Nanobody mutations and predicted binding to a ribosomal subunit interface protein

The target was a bacterial ribosomal subunit interface protein.

Target sequence: MHIEVSTDNTIQGAEDVRRTVTEVLESKLAPLASRITRIEAHISDENADKGGAADKRCVLEARVRGREPVVVRHNDETVRSAIIEAGNKLRAALDREIGKLDDRN

Starting nanobody, numbered sequentially along the chain: QVQLVESGGGLVQPGGSLRLSCAASGFTFSDDAMTWVRQAPGKGPEWIAVIVGTVPFDRTDSTKGRFTISRDNAKNTLYLQMTSLKPEDTALYYCAKYNYFGSSIDYRGPGTQVTVSS

The predicted pose of the binder on its target:
């Protein structure tokens, strides 16, 4: 499972962010790693116009063998929380989609 | 009712450029991830790029750097700017939207044909 991470120029500590994304996704997606060819992550500072409510955003695109990619997004107050919760959403979406394929057999 | 209608395809010579448009209606355009997919005869679908909000993800190595996905939320329109076109880019190109959760495509357009030939 290959993981690529990008940040926009408003995000500080890009190396720490990359490490956090990699650790979180490898941990949450380990059971599905053989079905996933690549994950791309983008972390940004979004919604300043909402008065400081949840403004760190993590977008994840997962490439799954033989179908369209799965995409999820989550906004949170911190970069770490945005990554963790986006990872939870991705795992849930992948469990549903891969479970459908396995149940057909 | 959700509708996606592509336009801007046609016949073009190698090295040329085209801009495909996808007019969207029947849903809140800005909320959903969108994608461009191409299908050539006898081949499986290729997901060219996905856009989530303003963030593009390029999927196909052979078009990376030549094709750019973008969206204009004020016009409810998705775009694919294609440059340096090659004969192997000949395919039916269609846009699609993801469901709210991003887990799968729920609607697609009928597509627009792009033919790259001398």
């Amino acid at each position: 499972m290959h993981i690529e991470v990008s940040t926009d120029n408003t995000i500080q500590g890009a190396e720490d962010v990359r490490r956090t994304v990699t650790e979180v996704l490898e941990s949450k997606l380990a059971p599905l790693a053989s079905r996933i060819t690549r994950i791309e992550a983008h972390i940004s500072d979004e919604n300043a116009d909402k008065g400081g409510a949840a403004d760190k955003r993590c977008v994840l695109e997962a490439r799954v063998r033989g179908r369209e990619p799965v995409v999820v997004r989550h906004n949170d107050e911190t970069v770490r929380s945005a990554i963790i919760e986006a990872g939870n959403k991705l795992r849930a979406a992948l469990d549903r989609e891969i479970g459908k394929l396995d149940d057909r057999n | 009712q959700v509708q996606l209608v592509e336009s801007g395809g046609g016949l073009v010579q190698p090295g040329g450029s085209l801009r495909l448009s996808c007019a969207a209606s029947g849903f809140t355009f800005s909320d959903d991830a969108m994608t461009w997919v191409r299908q050539a005869p006898g081949k499986g679908p290729e997901w060219i790029a996905v856009i989530v909000g303003t963030v593009p993800f390029d999927r196909t190595d052979s078009t990376k750097g030549r094709f750019t996905i973008s969206r204009d939320n004020a016009k409810n329109t998705l775009y694919l700017q294609m440059t340096s076109l090659k004969p192997e880019d000949t395919a039916l190109y269609y846009c699609a939207k993801y469901n709210y959760f991003g887990s799968s495509i729920d609607y697609r357009g009928p597509g627009t044909q792009v033919t790259v030939s001398s």

All structures and effects described here were computed by a predictive model, not measured, and real binding may differ.

1. The first round introduced Ser104Asp into the nanobody's CDR3 loop, where the serine grazed target Arg67, Glu68 and Glu97. The mutation was predicted to weaken binding greatly, and the starting design remained the parent sequence. No reliable complex was obtained, possibly because the two glutamates repelled the added carboxylate.

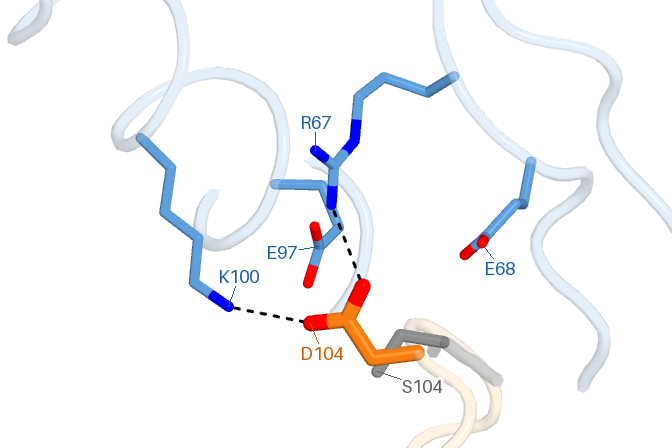
Ser104Asp, with the old side chain in gray, the new one in orange, and target Arg67, Glu68, Glu97 and Lys100 in blue. Only one of the repeated predictions is pictured each time, with dashes for its possible hydrogen bonds; the text follows the consensus of the predictions, so the two can differ.

2. Ser30Arg+Val52Gly+Tyr98Trp altered CDR1, CDR2 and CDR3, respectively. Ser30 had no lasting contact, Val52 lay against target Val59, Val71 and Arg73, and Tyr98 covered target Pro69 and Val71 while hydrogen-bonding to the Pro69 backbone. Predicted affinity decreased sharply, and the set was dropped. The variant could not be placed confidently; disturbed packing around target Val71 was plausible, but no single mutation could be blamed.

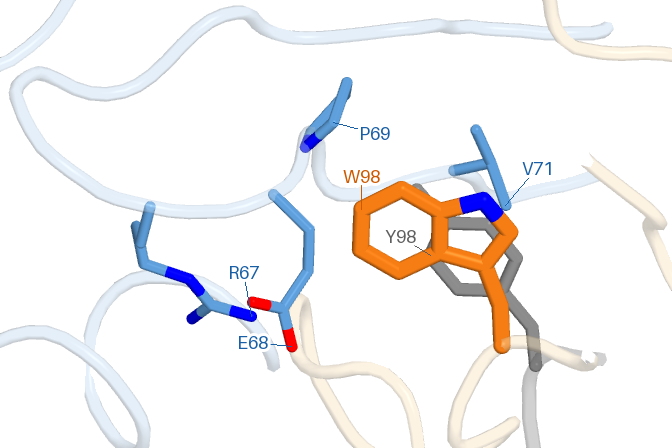
Tyr98Trp, overlaid on the parent's pose, with target Arg67, Glu68, Pro69 and Val71.

3. Phe101Gly removed a CDR3 ring that brushed target Val71 and Val72. Predicted affinity was higher, and the variant became the parent sequence. The glycine made no persistent contact, while target Arg63 exchanged a backbone hydrogen bond with binder Asp58 for one with Trp47 and lost contact with binder Arg59. Separating the two arginines may have relieved repulsion.

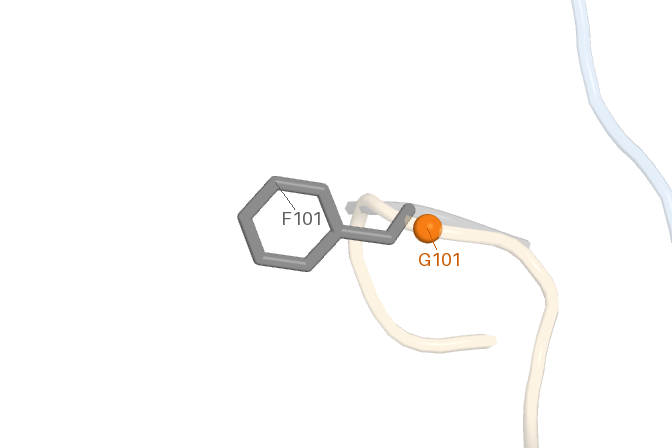
Phe101Gly, with no target residue near enough to draw.

4. In CDR3, Ile105His replaced a residue that rested against target Glu68 and formed a backbone hydrogen bond with it. This was computed to be highly unfavorable and was discarded. No dependable pose emerged, suggesting that the polar ring substituted poorly for an aliphatic side chain.

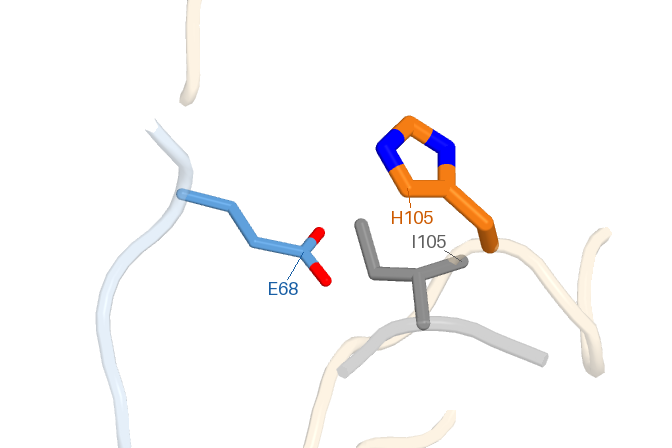
Ile105His beside target Glu68.

5. Asn99Asp added negative charge at a CDR3 position without stable target contacts. It was predicted to improve binding and entered the parent sequence. The aspartate likewise had no steady partner, although binder Ser103 regained a backbone hydrogen bond to target Arg67. Any benefit appeared to be indirect.

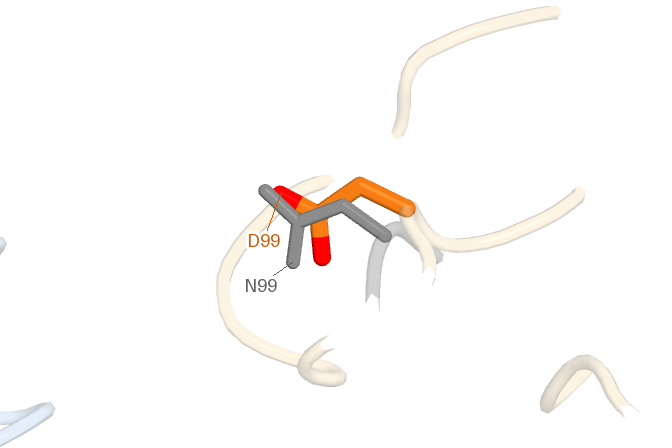
Asn99Asp, with no target residue in drawing range.

6. This round combined Asp32Tyr+Gly53Asp+Ser104Arg. Asp32 in CDR1 and Gly53 in CDR2 only skimmed target Arg73, as Ser104 did target Arg67, Glu68 and Glu97. Predicted affinity increased, and all three were carried forward. Tyr32 made no lasting contact, but Asp53 formed salt bridges with target Arg57 and Arg73, and Arg104 paired with target Glu97 despite the nearby Lys100. Charge complementarity probably helped, though the individual contributions were not separated.

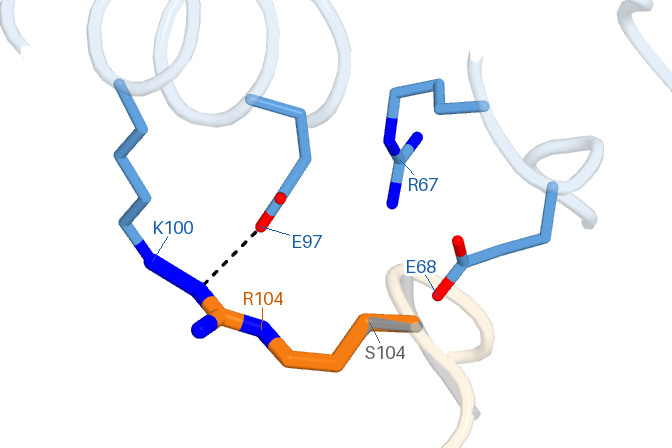
Ser104Arg among target Arg67, Glu68, Glu97 and Lys100.

7. Tyr98Met replaced the CDR3 tyrosine that covered target Pro69 and Val71 and bonded to the Pro69 backbone. Predicted affinity was far lower, so tyrosine stayed. The binding pose became uncertain, perhaps because flexible methionine offered neither a flat ring nor a hydroxyl donor.

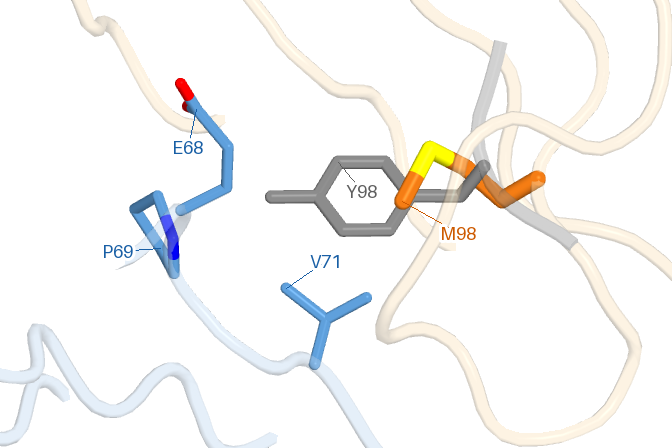
Tyr98Met near target Glu68, Pro69 and Val71.

8. Thr54Asp+Gly101Phe+Arg104Ser changed a CDR2 threonine with no steady partner, a CDR3 glycine now marginally touching target Val71 and Val72, and the arginine paired with target Glu97. Predicted affinity was essentially unchanged, and the parent sequence was retained. Asp54 formed a salt bridge with target Arg57, Phe101 and Ser104 made only glancing contacts, and binder Asp31 lost its backbone hydrogen bond to target Arg73. Gains and losses may have cancelled.

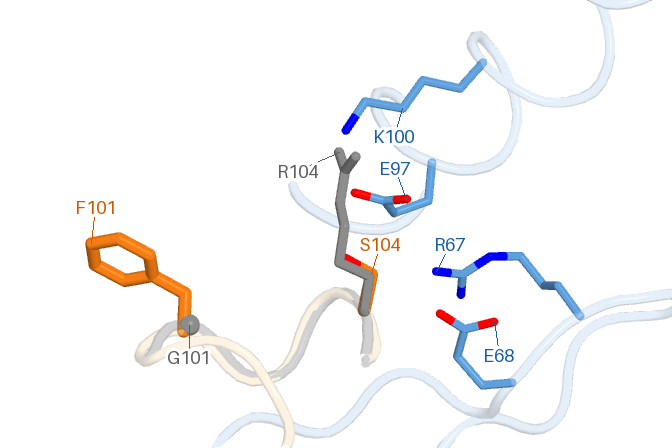
Arg104Ser and Gly101Phe, with target Arg67, Glu68, Glu97 and Lys100.

9. Ala33Val enlarged a CDR1 residue that scarcely reached target Val71. The mutation was computed to be neutral and was not kept. Val33 now packed against target Val71, but binder Tyr98 lost that contact and met target Glu68, so packing seemed to have been largely redistributed.

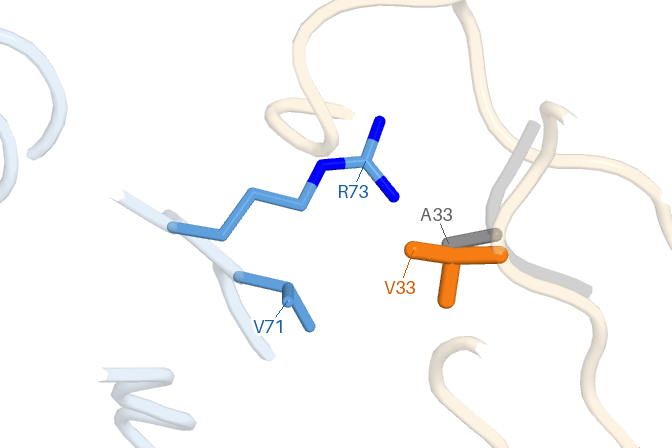
Ala33Val near target Val71 and Arg73.

10. Arg104Glu reversed the charge of the CDR3 residue paired with Glu97 on the target helix. It was predicted to impair binding severely and was rejected. The glutamate formed a salt bridge with target Lys100 but lay near target Glu68 and Glu97, whose repulsion probably outweighed that attraction.

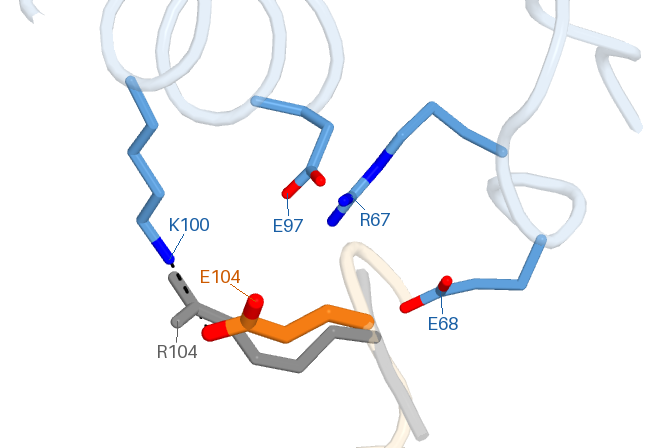
Arg104Glu among target Arg67, Glu68, Glu97 and Lys100.

11. Ile105Lys placed a positive charge where the CDR3 isoleucine met target Glu68 through packing and a backbone hydrogen bond. Predicted affinity decreased steeply, leaving the parent sequence in place. Despite the opposite charges, no trustworthy complex resulted. As with histidine, the loss of compact nonpolar packing may have been responsible.

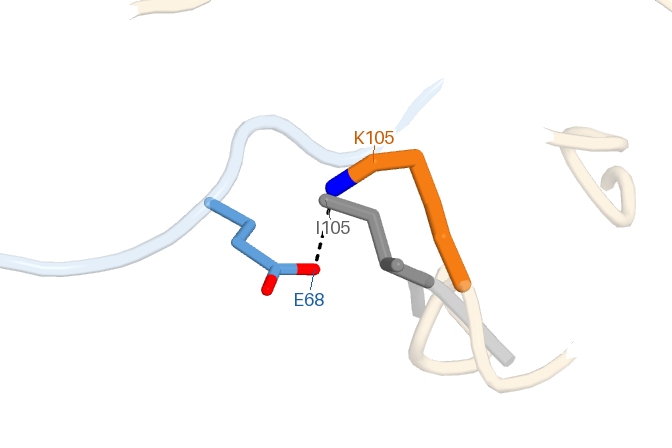
Ile105Lys beside target Glu68.

12. Gly102Tyr added a ring to the CDR3 residue whose main chain hydrogen-bonded to that of target Val71. The change was computed to be strongly unfavorable, and glycine was kept. Tyrosine preserved the bond, packed against target Val71 and Arg73, and hydrogen-bonded to Arg73. These contacts did not explain the result, though the loop may have needed glycine's conformational freedom.

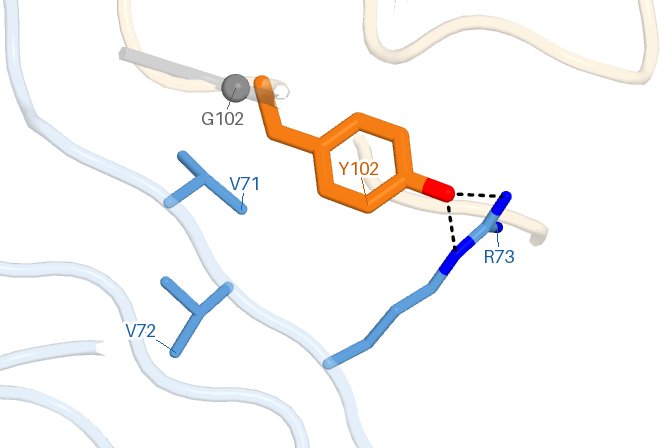
Gly102Tyr with target Val71, Val72 and Arg73.

13. Arg104Asp substituted a short acid for the CDR3 arginine bridging to target Glu97. Predicted affinity was much lower, and arginine remained. Aspartate paired with target Arg67, which lost its contacts with binder Trp47 and Ser103. Together with rounds 1 and 10, this suggested that negative charge was poorly tolerated here even when it found a partner.

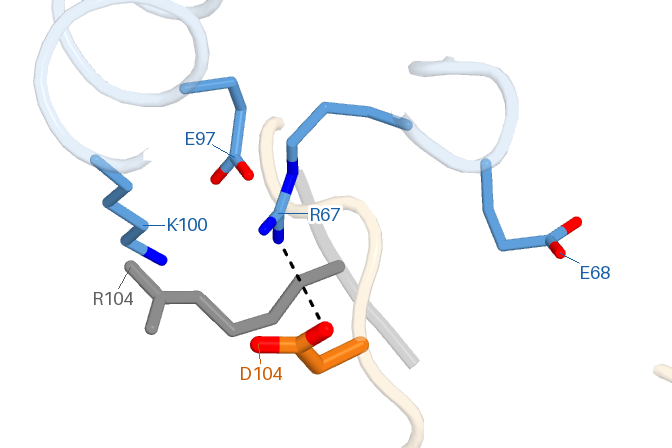
Arg104Asp among target Arg67, Glu68, Glu97 and Lys100.

14. Val52Ala shortened the CDR2 side chain seated on Val59 and Val71 of the target's strands. It was predicted to weaken binding markedly and was set aside. Alanine hardly reached either valine, and a new contact between binder Val50 and target Val71 apparently could not replace the lost hydrophobic packing.

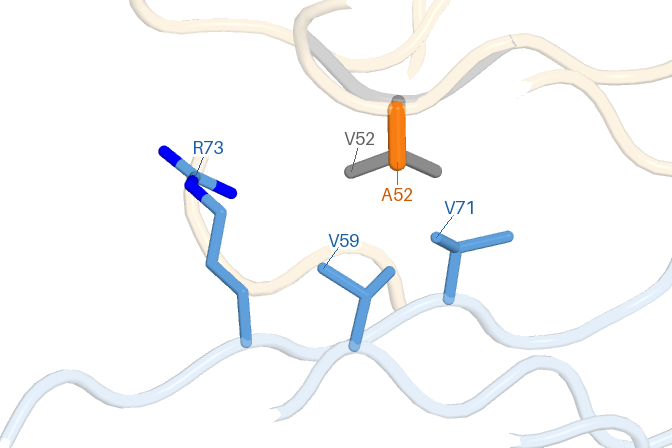
Val52Ala facing target Val59, Val71 and Arg73.

15. Asp31Gln+Tyr98Trp+Arg104Ser altered the CDR1 residue with a backbone hydrogen bond to target Arg73, the tyrosine on target Pro69 and Val71, and the partner of target Glu97. Predicted affinity decreased greatly, and none was adopted. Gln31 and Ser104 touched the target only lightly, while Trp98 covered target Glu68, Pro69 and Val71 without tyrosine's hydrogen bond. Binder Ile105 also lost its bond to target Glu68. Since Arg104Ser had been tolerated in round 8, the other mutations were likelier causes, though neither was isolated.

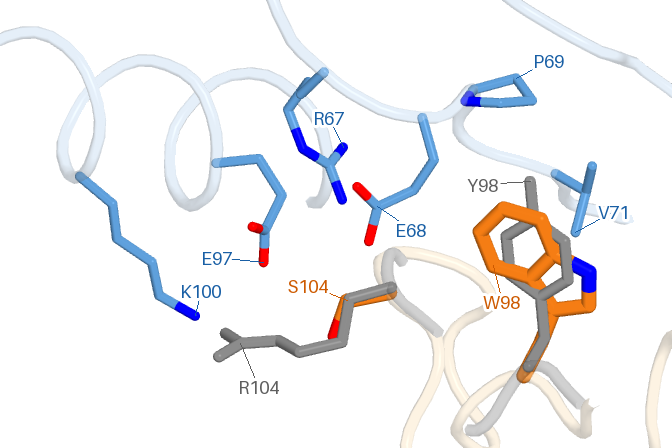
Tyr98Trp and Arg104Ser, with target Arg67, Glu68, Pro69, Val71, Glu97 and Lys100.

16. Ile105Val trimmed one carbon from the CDR3 side chain lying against target Glu68. Predicted affinity stayed about level, and the parent sequence stood. Valine preserved both the packing and the backbone hydrogen bond, consistent with a preference for branched aliphatic residues.

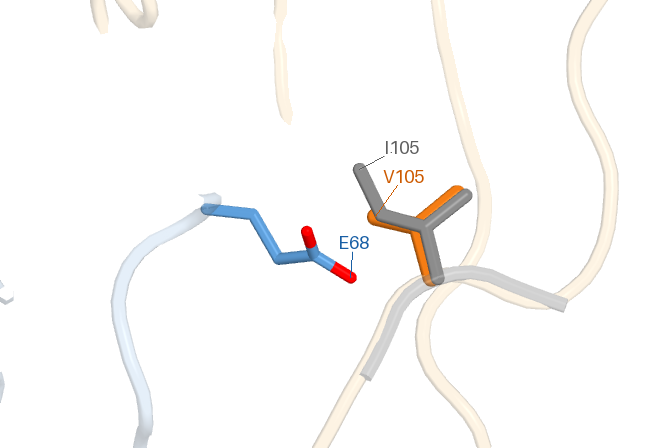
Ile105Val beside target Glu68.

17. Tyr100Glu exchanged a ring for an acid at a CDR3 position lacking persistent target contacts. No appreciable change in binding was predicted, and tyrosine was retained. Glutamate also found no partner, suggesting that this side chain lay outside the interface.

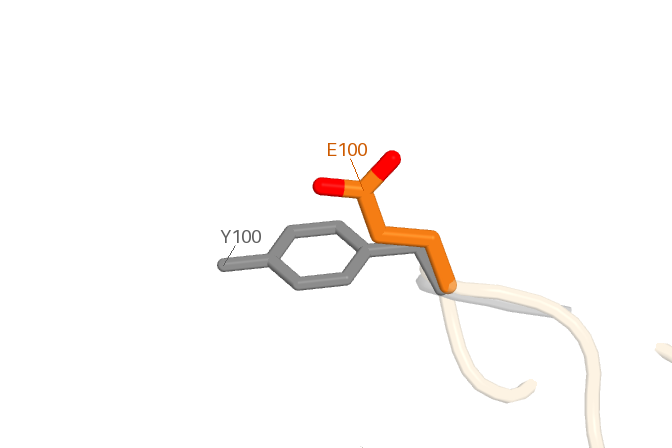
Tyr100Glu, with no target residue close enough to show.

18. Tyr98Phe removed only the hydroxyl from the CDR3 residue that bonded to the backbone of target Pro69. This was predicted to impair binding substantially and was not carried forward. The ring still covered target Pro69 and Val71, but the hydrogen bond disappeared, and binder Trp47 lost contacts with target Arg63 and Arg67. The hydroxyl, also absent from methionine and tryptophan, probably anchored this region.

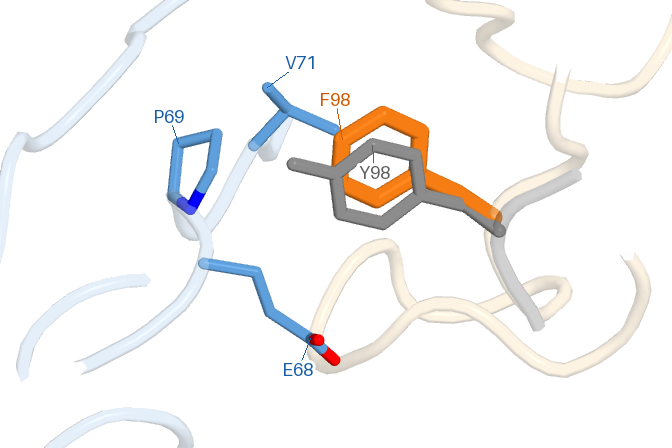
Tyr98Phe near target Glu68, Pro69 and Val71.

19. Arg104Asn put a neutral amide in place of the CDR3 arginine that paired with target Glu97 near Lys100. Predicted affinity was comparable, so the parent sequence was unchanged. Asparagine hydrogen-bonded to target Glu97, implying that a neutral donor could serve about as well as a positive charge.

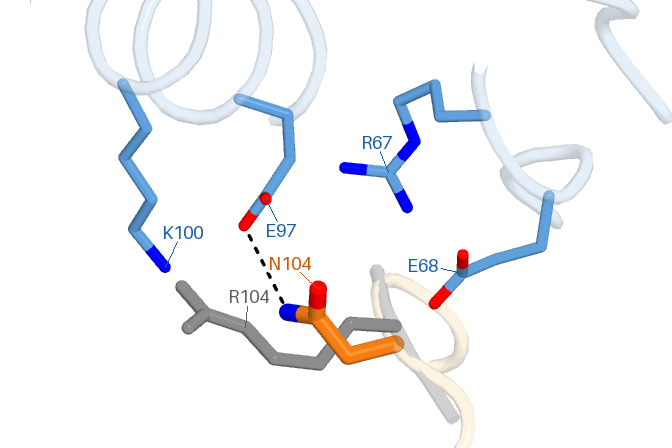
Arg104Asn among target Arg67, Glu68, Glu97 and Lys100.

The best design was the parent sequence established in round 6, carrying Asp32Tyr+Gly53Asp+Asn99Asp+Phe101Gly+Ser104Arg. Its predicted affinity was far higher than that of the starting nanobody, and its interface was modelled with confidence.

Final sequence: QVQLVESGGGLVQPGGSLRLSCAASGFTFSDYAMTWVRQAPGKGPEWIAVIVDTVPFDRTDSTKGRFTISRDNAKNTLYLQMTSLKPEDTALYYCAKYDYGGSRIDYRGPGTQVTVSS

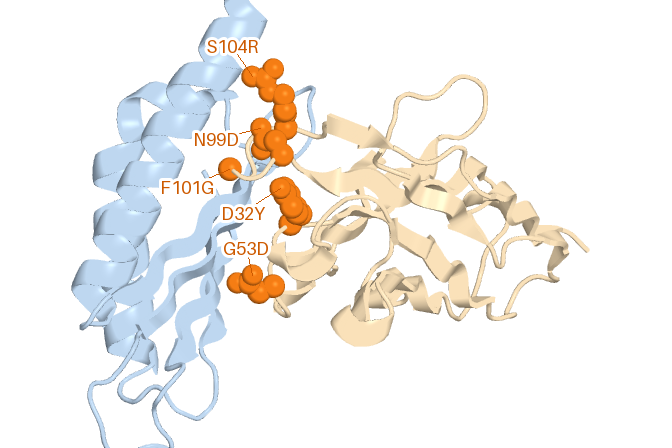
The final complex, with the target in pale blue, the binder in pale orange and the mutated side chains as orange spheres.

Overall, the predictions favored a binder that covered target Val59, Pro69 and Val71 and hydrogen-bonded along the target segment from Arg67 to Arg73. On the nanobody, this meant tyrosine with its hydroxyl at 98, valine's bulk at 52, glycine at 102, and isoleucine or valine at 105. Framework Trp47 and CDR2 Val55 and Phe57 supplied further packing but were never varied.

Around this core, the predictions favored arginine or a neutral polar residue at binder position 104, facing target Glu97. Binder Asp53 complemented target Arg57 and Arg73, although it was introduced only in combination, while binder Asp99 and Gly101 appeared to help indirectly. The predictions argued against acids at 104, histidine or lysine at 105, a bulky ring at 102, a smaller residue at 52, and every tested replacement of Tyr98. New salt bridges or extra packing did not by themselves ensure higher predicted affinity.